# Side-chain swaps in a minibinder for D,D-heptose 1,7-bisphosphate phosphatase

The target is an archaeal D,D-heptose 1,7-bisphosphate phosphatase.

Target sequence: MTEGRAAVLVDRDDTLCPDVPHNGDPAKMHVFPYVPEAVRRLNDAGFLVLVVTNQSGIGRGMYTVDDMMAVNAEMERQIAVGGGRIDDVFFCPHRPDEACDCRKPKVGMGLQAIRKYGLDVSRCYMVGDKDKDVQFGESLGIKSYQVSGTFTFADAVDEILRDFRNGN

Starting binder sequence: QSRREREEELRRALKALREAEERFERLKNEGASKAELVAAAAETHRRAMDVWMAAKKLGDKEGMRQYLRVAKFWVRVIVRVN

This is the structural model for those sequences.
């Protein structure tokens, strides 16, 4: 029986980089200094690293999907220079008041990732900074870590790698 | 900024991208270090994003898509050489 793939689903803003509200400008993208190596450690352990991000600025008309893709490409460049690799980005373009299935804590982006990559939920983790990110992960049956000023993405990666070794 | 000025910006950005690509290839063929290749690929990525921005200023959606693909290609190059 073939095992499903392992992945870390991760929020972008206030998790991989400081939040710049409604950012459509690649020049304002700056990942936290510890992020590239932390991503590389996940890559080396065999995890896909998949971004799941609410981008309501698109639905609000503040920037376009093309703008967001350029911001994400810059994020990926900064991570790649430091040895890490982002494997895919999933996003929700909708305003908070719009009917959709994809805006976290709804699970649409997670379901897309699971289907696209054949993920095994028991081998996956979610990392984000907000309660809705934890709620998103729990709704999918995925172990979740909430980052903050005192518990960084790098700290979450330490815990994930420890948990993955112990549970596998 | 006039349309003529935006078109000149695009031409300069395309030239700079071509030059960065050529420099990367020369460094690769000369057996340059990993660090040198990463830096050259990162520079080439920045030049591709300059073209993307110039295309955006002209409203050129096809150009924006094309040069975002070029930029993402250079991210993959960074991953491979690093």
């Amino acid at each position: 029986m073939t095992e499903g793939r392992a992945a870390v689903l991760v929020d972008r803003d206030d998790t991989l980089c400081p939040d710049v509200p409604h950012n459509g400008d690649p020049a304002k993208m700056h990942v936290f200094p510890y992020v590239p190596e932390a991503v590389r450690r996940l890559n080396d352990a065999g995890f896909l690293v998949l971004v799941v991000t609410n981008q309501s600025g698109i639905g609000r008309g503040m920037y376009t999907v093309d703008d967001m893709m350029a911001v994400n490409a810059e994020m990926e460049r900064q991570i790649a220079v430091g040895g890490g690799r982002i494997d895919d980005v999933f996003f929700c373009p909708h305003r908070p008041d719009e009917a959709c299935d994809c805006r976290k804590p709804k699970v649409g982006m997670g379901l897309q990732a699971i289907r696209k990559y054949g993920l095994d939920v028991s081998r996956c983790y979610m990392v984000g900074d907000k309660d809705k990110d934890v709620q998103f992960g729990e709704s999918l049956g995925i172990k979740s870590y909430q980052v903050s000023g005192t518990f960084t993405f790098a700290d979450a990666v330490d815990e994930i790698l420890r948990d993955f070794r112990n549970g596998n | 900024q006039s349309r003529r000025e935006r078109e000149e910006e695009l031409r300069r950005a395309l030239k700079a991208l071509r030059e960065a690509e050529e420099r990367f290839e020369r460094l690769k063929n000369e057996g340059a270090s990993k660090a040198e290749l990463v830096a050259a690929a990162a520079e080439t990525h920045r030049r591709a994003m300059d073209v993307w921005m110039a295309a955006k200023k002209l409203g050129d959606k096809e150009g924006m898509r094309q040069y975002l693909r070029v930029a993402k290609f250079w991210v993959r190059v960074i991953v491979r050489v690093n």

Every structure and outcome here comes from computation, and none is measured in an assay.

## Binder helix 2 opposite target E74 and R77

The R46D variant, modelled in complex with the target, is seemingly a far stronger binder than the starting design. With arginine at this helix 2 position, the binder has no reliable placement on the target. With aspartate it settles, and D46 forms a salt bridge to target R77, despite lying near the like-charged target E74. A reasonable inference is that the original arginine was repelled by R77, or was too bulky beside it. R46D becomes the running best.

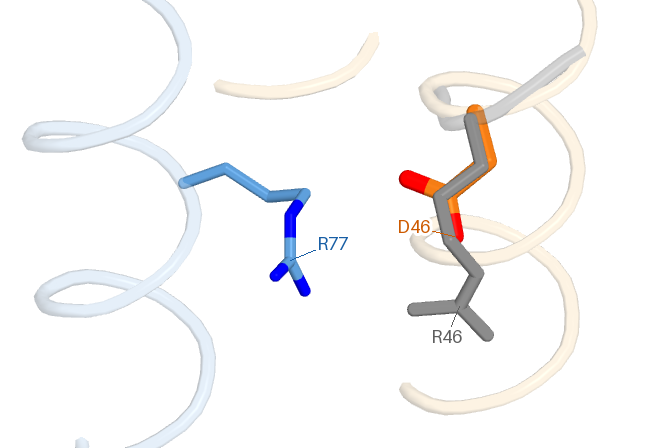
R46D beside target R77, with the old side chain in gray, the new one in orange and the target residue in blue. Throughout, dashed lines are the polar contacts of just the one model drawn; only those that persist from model to model count as bonds in the text.

## Binder helix 3 and its neighbours

Introduce R65S/V79S/N82G and what you get is a large decline in predicted binding. In the running best, R65 on helix 3 grazes target D66, V79 rests against target R85, and the terminal N82 hydrogen-bonds to the backbone of target A80 and V81. All three swaps shrink the side chain, and the candidate no longer docks convincingly. Lost contact surface is a plausible cause, but no single swap can be blamed.

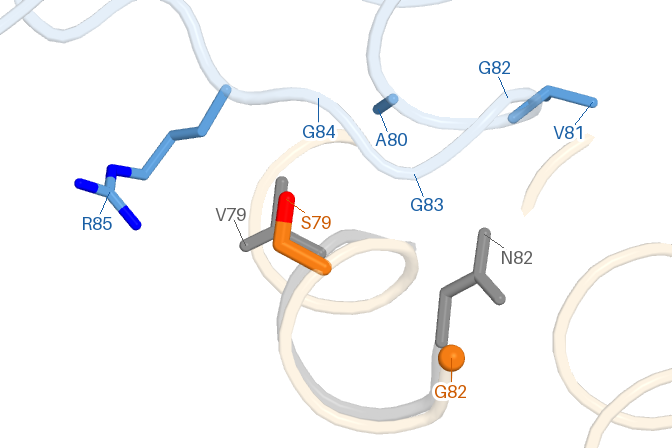
V79S and N82G near the target stretch from A80 to R85.

With D46Q/M64R/I78G, this binder is predicted to grip the target far worse. Glutamine removes the charge that pairs D46 with target R77, and glycine removes the helix 3 side chain that covers target A80 and V81. M64 has only a light contact with target D66 and D67 to lose. The candidate finds no settled position, so we cannot see what arginine does there, and it is set aside.

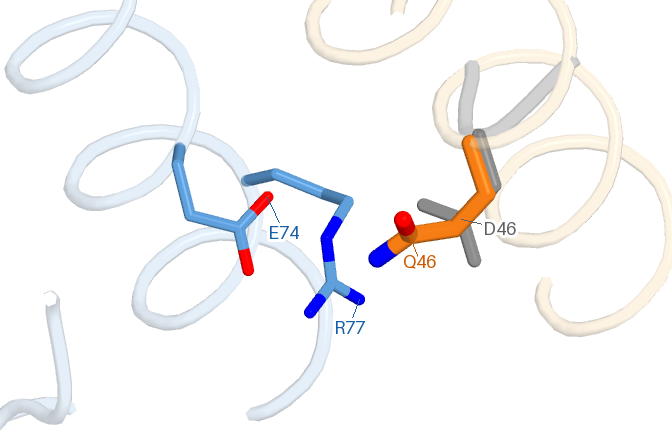
D46Q near target E74 and R77, with the variant laid onto the earlier design's pose.

Binding-wise, the H45D/L68Y/K72W variant is computed to be severely impaired. Before the swaps, binder H45 lies against target R77, L68 sits on target M69 and A70, and K72 just reaches target A73. Afterwards there is no dependable complex. The new aspartate may put too much negative charge near target E74, or the two large rings may crowd the face of helix 3.

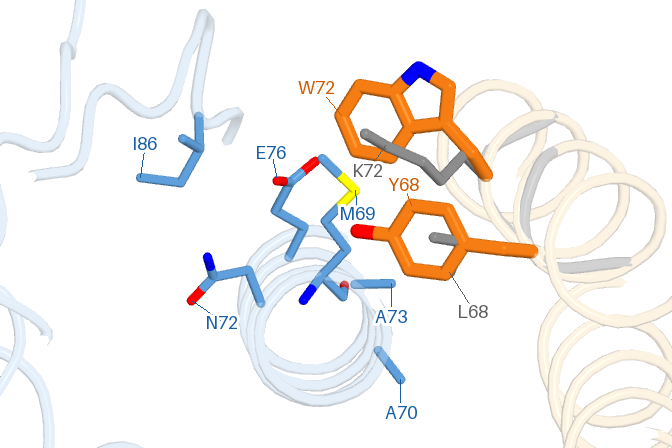
L68Y and K72W overlaid on the earlier pose, near target M69, A70, A73 and E76.

## The surface around target A73 and R77

A42G probably leaves the binder holding the target much less tightly, according to the prediction. A42, on helix 2, only brushes target R77 and V81, yet the glycine variant loses its defined placement. Such light contacts hardly explain so large an effect. Glycine favors helices much less than alanine does, so the cost may lie in a less stable helix 2.

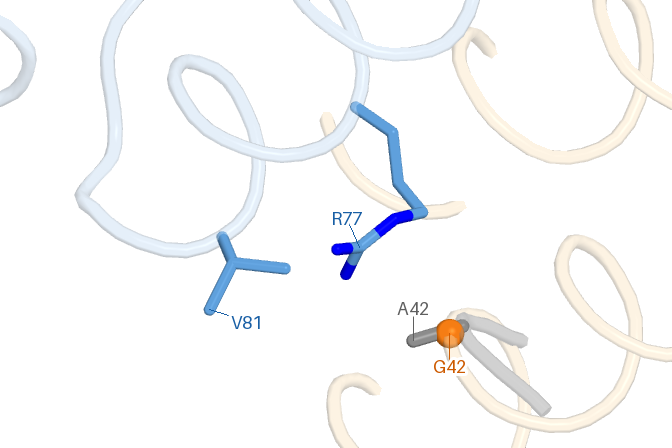
A42G opposite target R77 and V81.

Within the binder, the H45F/F73K/V81I change sharply decreases its predicted affinity for the target. Of the three original residues, only H45 has a steady target contact, against R77; binder F73 and V81, both on helix 3, have none. The candidate has no clear docking position. It is tempting to blame the residue that touches the target, but a combined change cannot establish that.

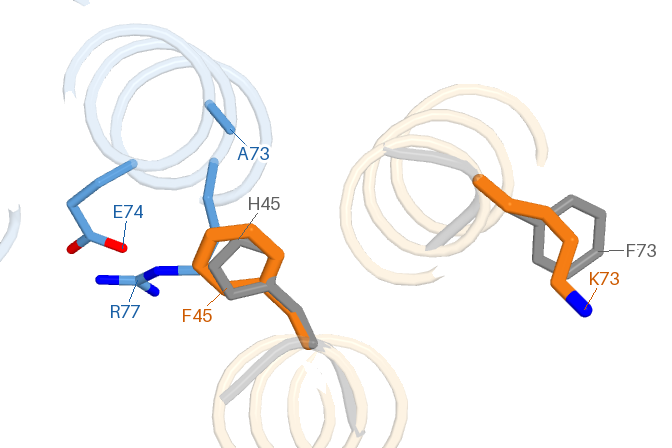
H45F and F73K laid onto the earlier pose, with target A73, E74 and R77.

The H45F variant, modelled with the target, appears to be a far weaker binder than the running best. Here the swap is isolated: histidine leans on target R77, and with phenylalanine no reliable complex forms. Phenylalanine is somewhat larger and lacks histidine's polar ring nitrogens. Either difference could matter, though the result speaks only for this particular surrounding sequence.

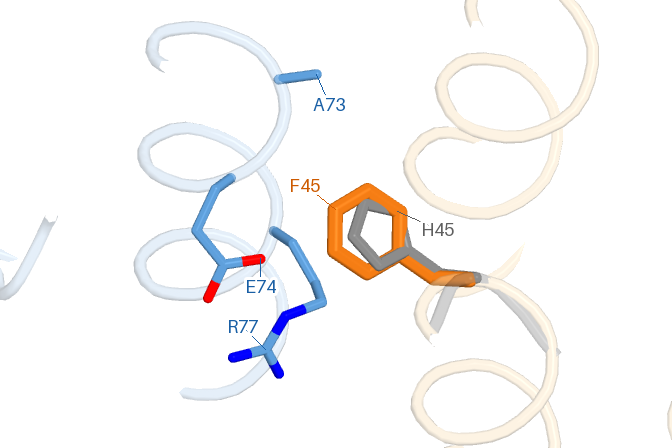
H45F overlaid on the earlier pose beside target A73, E74 and R77.

Introduce H45F/Q66E/V79I and the prediction is a steep drop in binding. Besides altering the ring next to target R77, this candidate enlarges V79, which rests on target R85, and adds a negative charge at binder position 66, which has no steady partner. It fails to settle on the target. Since H45F alone does the same, we learn only that these two companions do not compensate.

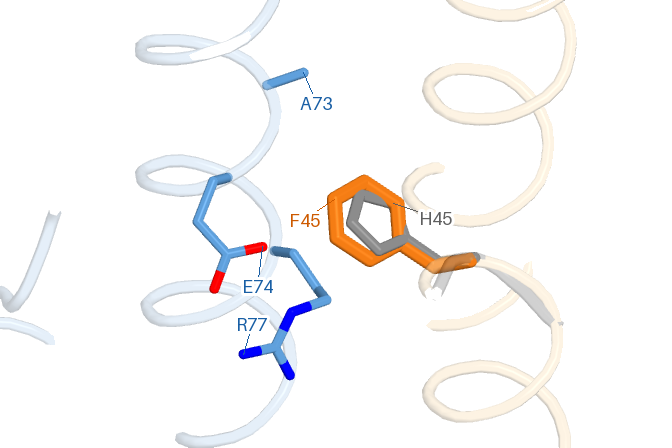
H45F from this candidate, placed on the earlier pose with target A73, E74 and R77.

With V75F, the binder is expected to grip the target far worse. V75, on helix 3, fits against target E76 and R77, and the phenylalanine variant has no trustworthy placement. Charged residues have hydrocarbon stretches on which a small nonpolar side chain can lie. The helices probably approach too closely here to admit an aromatic ring. The running best still carries only R46D.

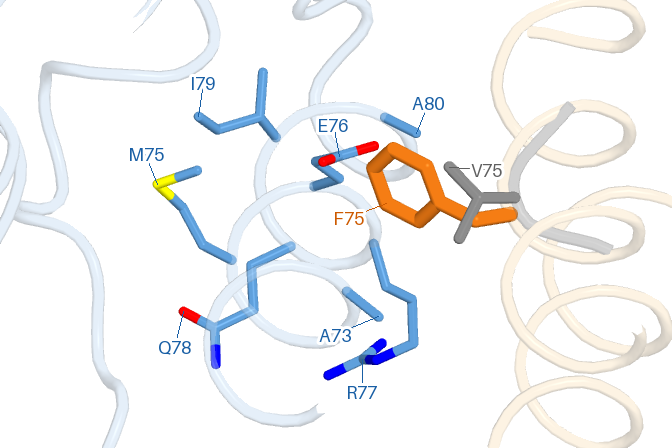
V75F laid onto the earlier pose, among target residues including A73, E76, R77 and A80.

In predicted binding, the F24Y/H45F/M64R variant is greatly improved. Where H45 touched only target R77, F45 spreads across target A73, E74 and R77, while the salt bridge from binder D46 to R77 disappears. R64 skims target D66, much as methionine skimmed D66 and D67. Position 24, on helix 1, has no steady target contact before or after.

H45F was harmful alone, so its effect evidently depends on F24Y, M64R or both. Arginine may suit the acidic target patch, and tyrosine may adjust how the binder's helices sit together, but neither is tested by itself. All three swaps join R46D in the running best.

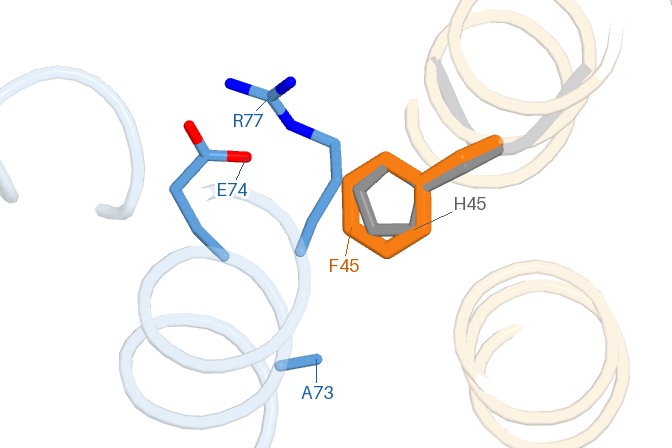
H45F with target A73, E74 and R77.

F45N is predicted to leave the binder attached far less tightly. The phenylalanine ring covers target A73, E74 and R77, whereas the asparagine variant cannot be placed with confidence. A short polar amide presumably cannot replace that broad, flat surface. Both running bests so far have had a ring here, and F45 stays.

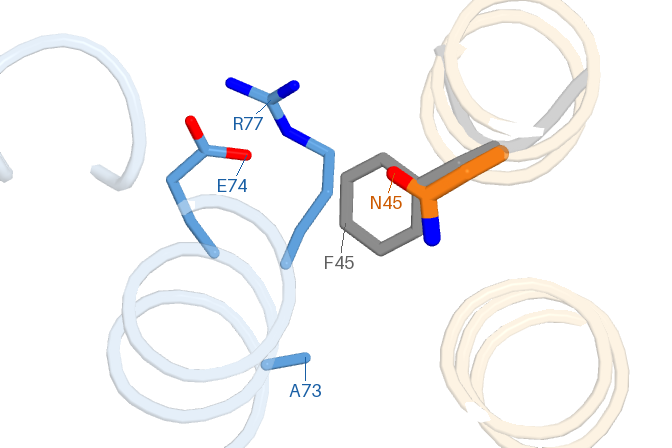
F45N facing target A73, E74 and R77.

## The patch from target D66 to M69

The K56H change in the binder decreases its computed affinity for the target. K56, on helix 2, forms a salt bridge with target D67, while histidine makes no lasting contact. Histidine is shorter than lysine and mostly uncharged at neutral pH, so it probably lacks both the reach and the charge for this pairing. Lysine is kept.

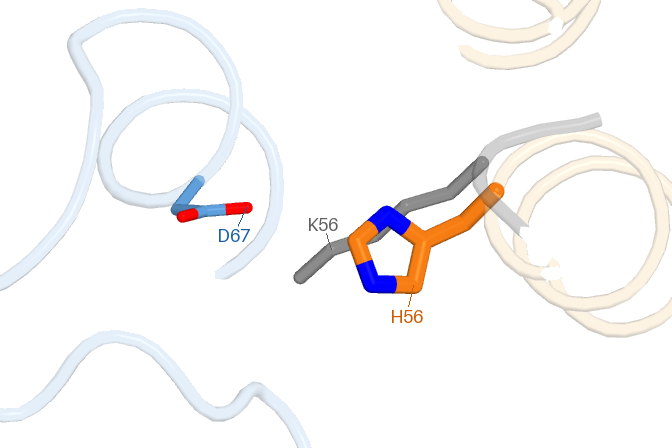
K56H near target D67.

Modelled in complex, the A35G/R65Y/F73K variant is seemingly a stronger binder. R65 has no steady contact in the running best, but Y65 lies against target M69, and binder R64 and L68 now both press on target D66. Positions 35 and 73 make no steady contact either way. Aromatic rings pair well with methionine, which makes tyrosine the likeliest contributor, although no candidate isolates it. All three swaps are carried into the running best.

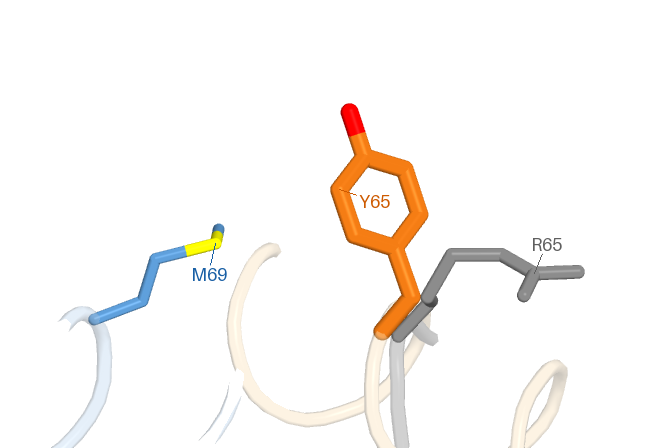
R65Y beside target M69.

Introduce S33P and modelled binding declines. Neither serine nor proline at this binder loop position holds a contact with the target, yet Y65 comes away from target M69 and L68 from target D66. Proline restricts the backbone, so it may reshape the loop and shift the helices enough to loosen contacts elsewhere. The swap is dropped.

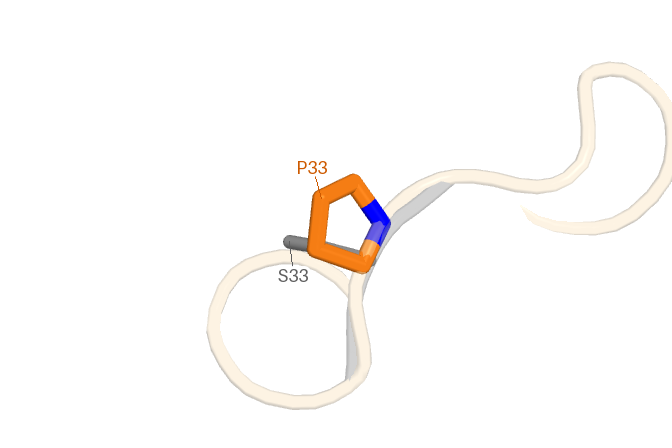
S33P, with no target residue close enough to be drawn.

## Along the target helix from D66 to V81

With F45Y/K56Q/I78V, the binder's predicted grip is far worse. These look like mild swaps, but each alters a working contact. Tyrosine adds a hydroxyl to the ring on target A73, E74 and R77, glutamine removes the charge paired with target D67, and valine shortens the side chain on target A80 and V81. No well-defined complex remains, and the share due to each swap is unknown.

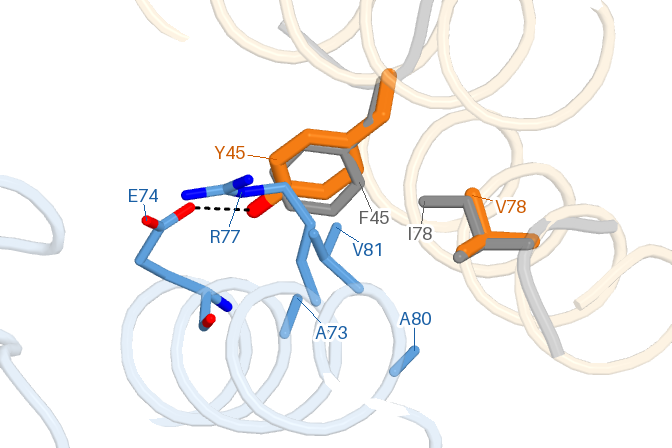
F45Y and I78V with target A73, E74, R77, A80 and V81.

As for binding, the W74Y variant is predicted to be impaired. Neither ring at this helix 3 position has a steady target partner. Even so, binder R64 trades its packing on target D66 for a salt bridge with D67, Y65 leaves target M69, and L68 leaves D66. Tryptophan may help position helix 3 from within the binder. The new salt bridge apparently does not make up for the losses, and W74 stays.

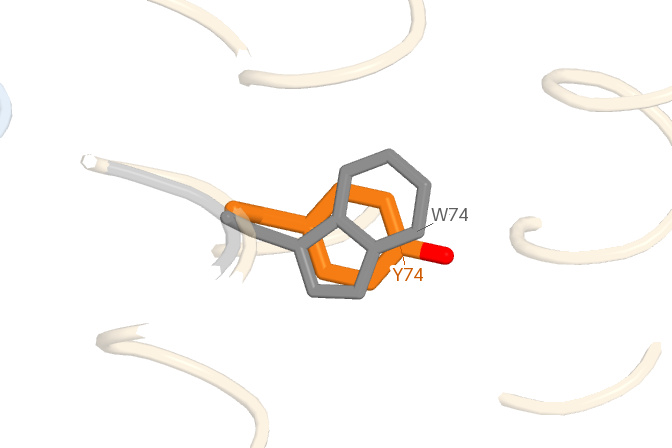
W74Y, with no target residue near enough to show.

R64Y/V75Y/N82M is expected to leave the binder holding on much less tightly. R64 both lies against target D66 and pairs with its charge, V75 fits on target E76 and R77, and N82 hydrogen-bonds to the backbone of target A80 and V81. The candidate gives up that charge and the asparagine amide, and has no convincing placement. Crowding at position 75 would agree with V75F, though any of the swaps could contribute.

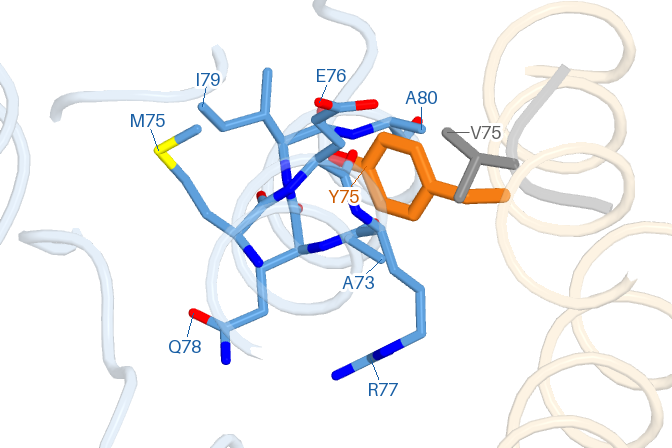
V75Y laid onto the earlier pose, near target residues including A73, E76, R77 and A80.

Within the binder, K61R/V75T/V79T lowers predicted affinity. R61 gains a glancing contact with target D66 that lysine lacked. T75 keeps target E76 but loses R77, and T79 keeps target R85 but loses A80. Further along helix 3, R64 and L68 stop packing against target D66, and Y65 against M69. Threonine resembles valine in shape but replaces a methyl with a hydroxyl, which suggests that these sites need nonpolar character as well as fit. The running best is unchanged.

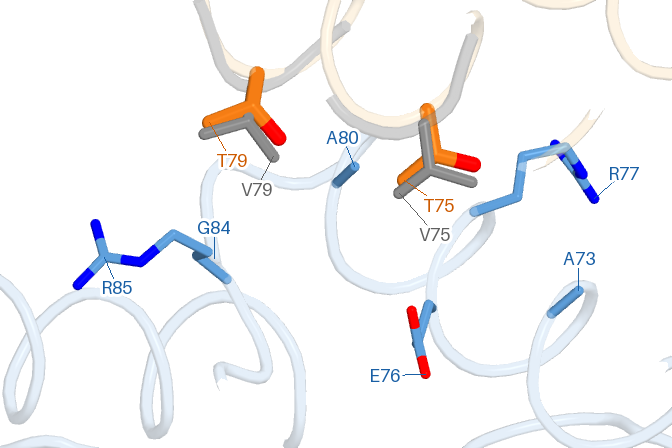
V75T and V79T near target E76, R77, A80 and R85.

## The whole interface

The best design overall carries F24Y/A35G/H45F/R46D/M64R/R65Y/F73K and is predicted to bind far better than the start, with a confidently modelled interface.

Final binder sequence: QSRREREEELRRALKALREAEERYERLKNEGASKGELVAAAAETFDRAMDVWMAAKKLGDKEGRYQYLRVAKKWVRVIVRVN

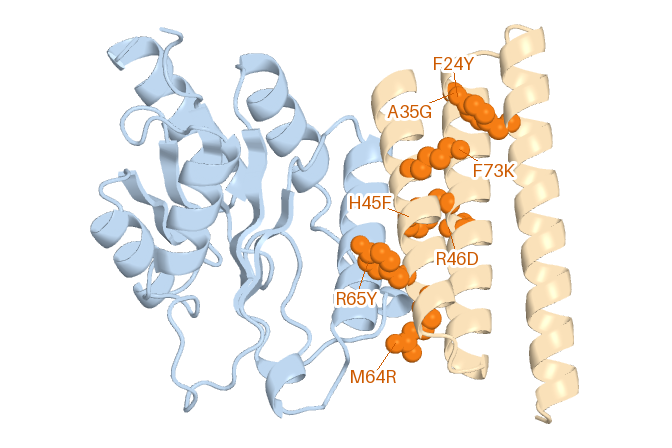
The final complex, with the target in pale blue, the binder in pale orange and the side chains that differ from the start as orange spheres.

The predictions favor a binder that lays a largely nonpolar face, built from helices 2 and 3, along the target helix from D66 to V81. On helix 2, F45 covers target A73, E74 and R77, although phenylalanine is favored only in designs that also carry Y24 and R64. Binder M49 and W52 lie on target P26 and A70, and V38 meets target V81; these three positions are untested.

On helix 3, the favored design has an aromatic Y65 on target M69, and L68 against target D66, M69 and A70. Compact, branched, nonpolar side chains at V75, I78 and V79 cover target E76, R77, A80, V81 and R85, and the terminal N82 hydrogen-bonds to the target backbone.

For charge, the predictions favor long, positive side chains at binder positions 56 and 64, facing target D67 and D66. At position 46 they prefer aspartate to the starting arginine, even though its salt bridge does not persist in the best design.

They disfavor an aromatic ring at binder position 75, asparagine at 45, histidine at 56 and glycine at 42. Smaller or more polar residues at 78 and 79 also look unfavorable, though that evidence comes only from combined swaps. S33 and W74 are worth keeping too: neither has a steady target contact, yet the swap tried at each weakens predicted binding.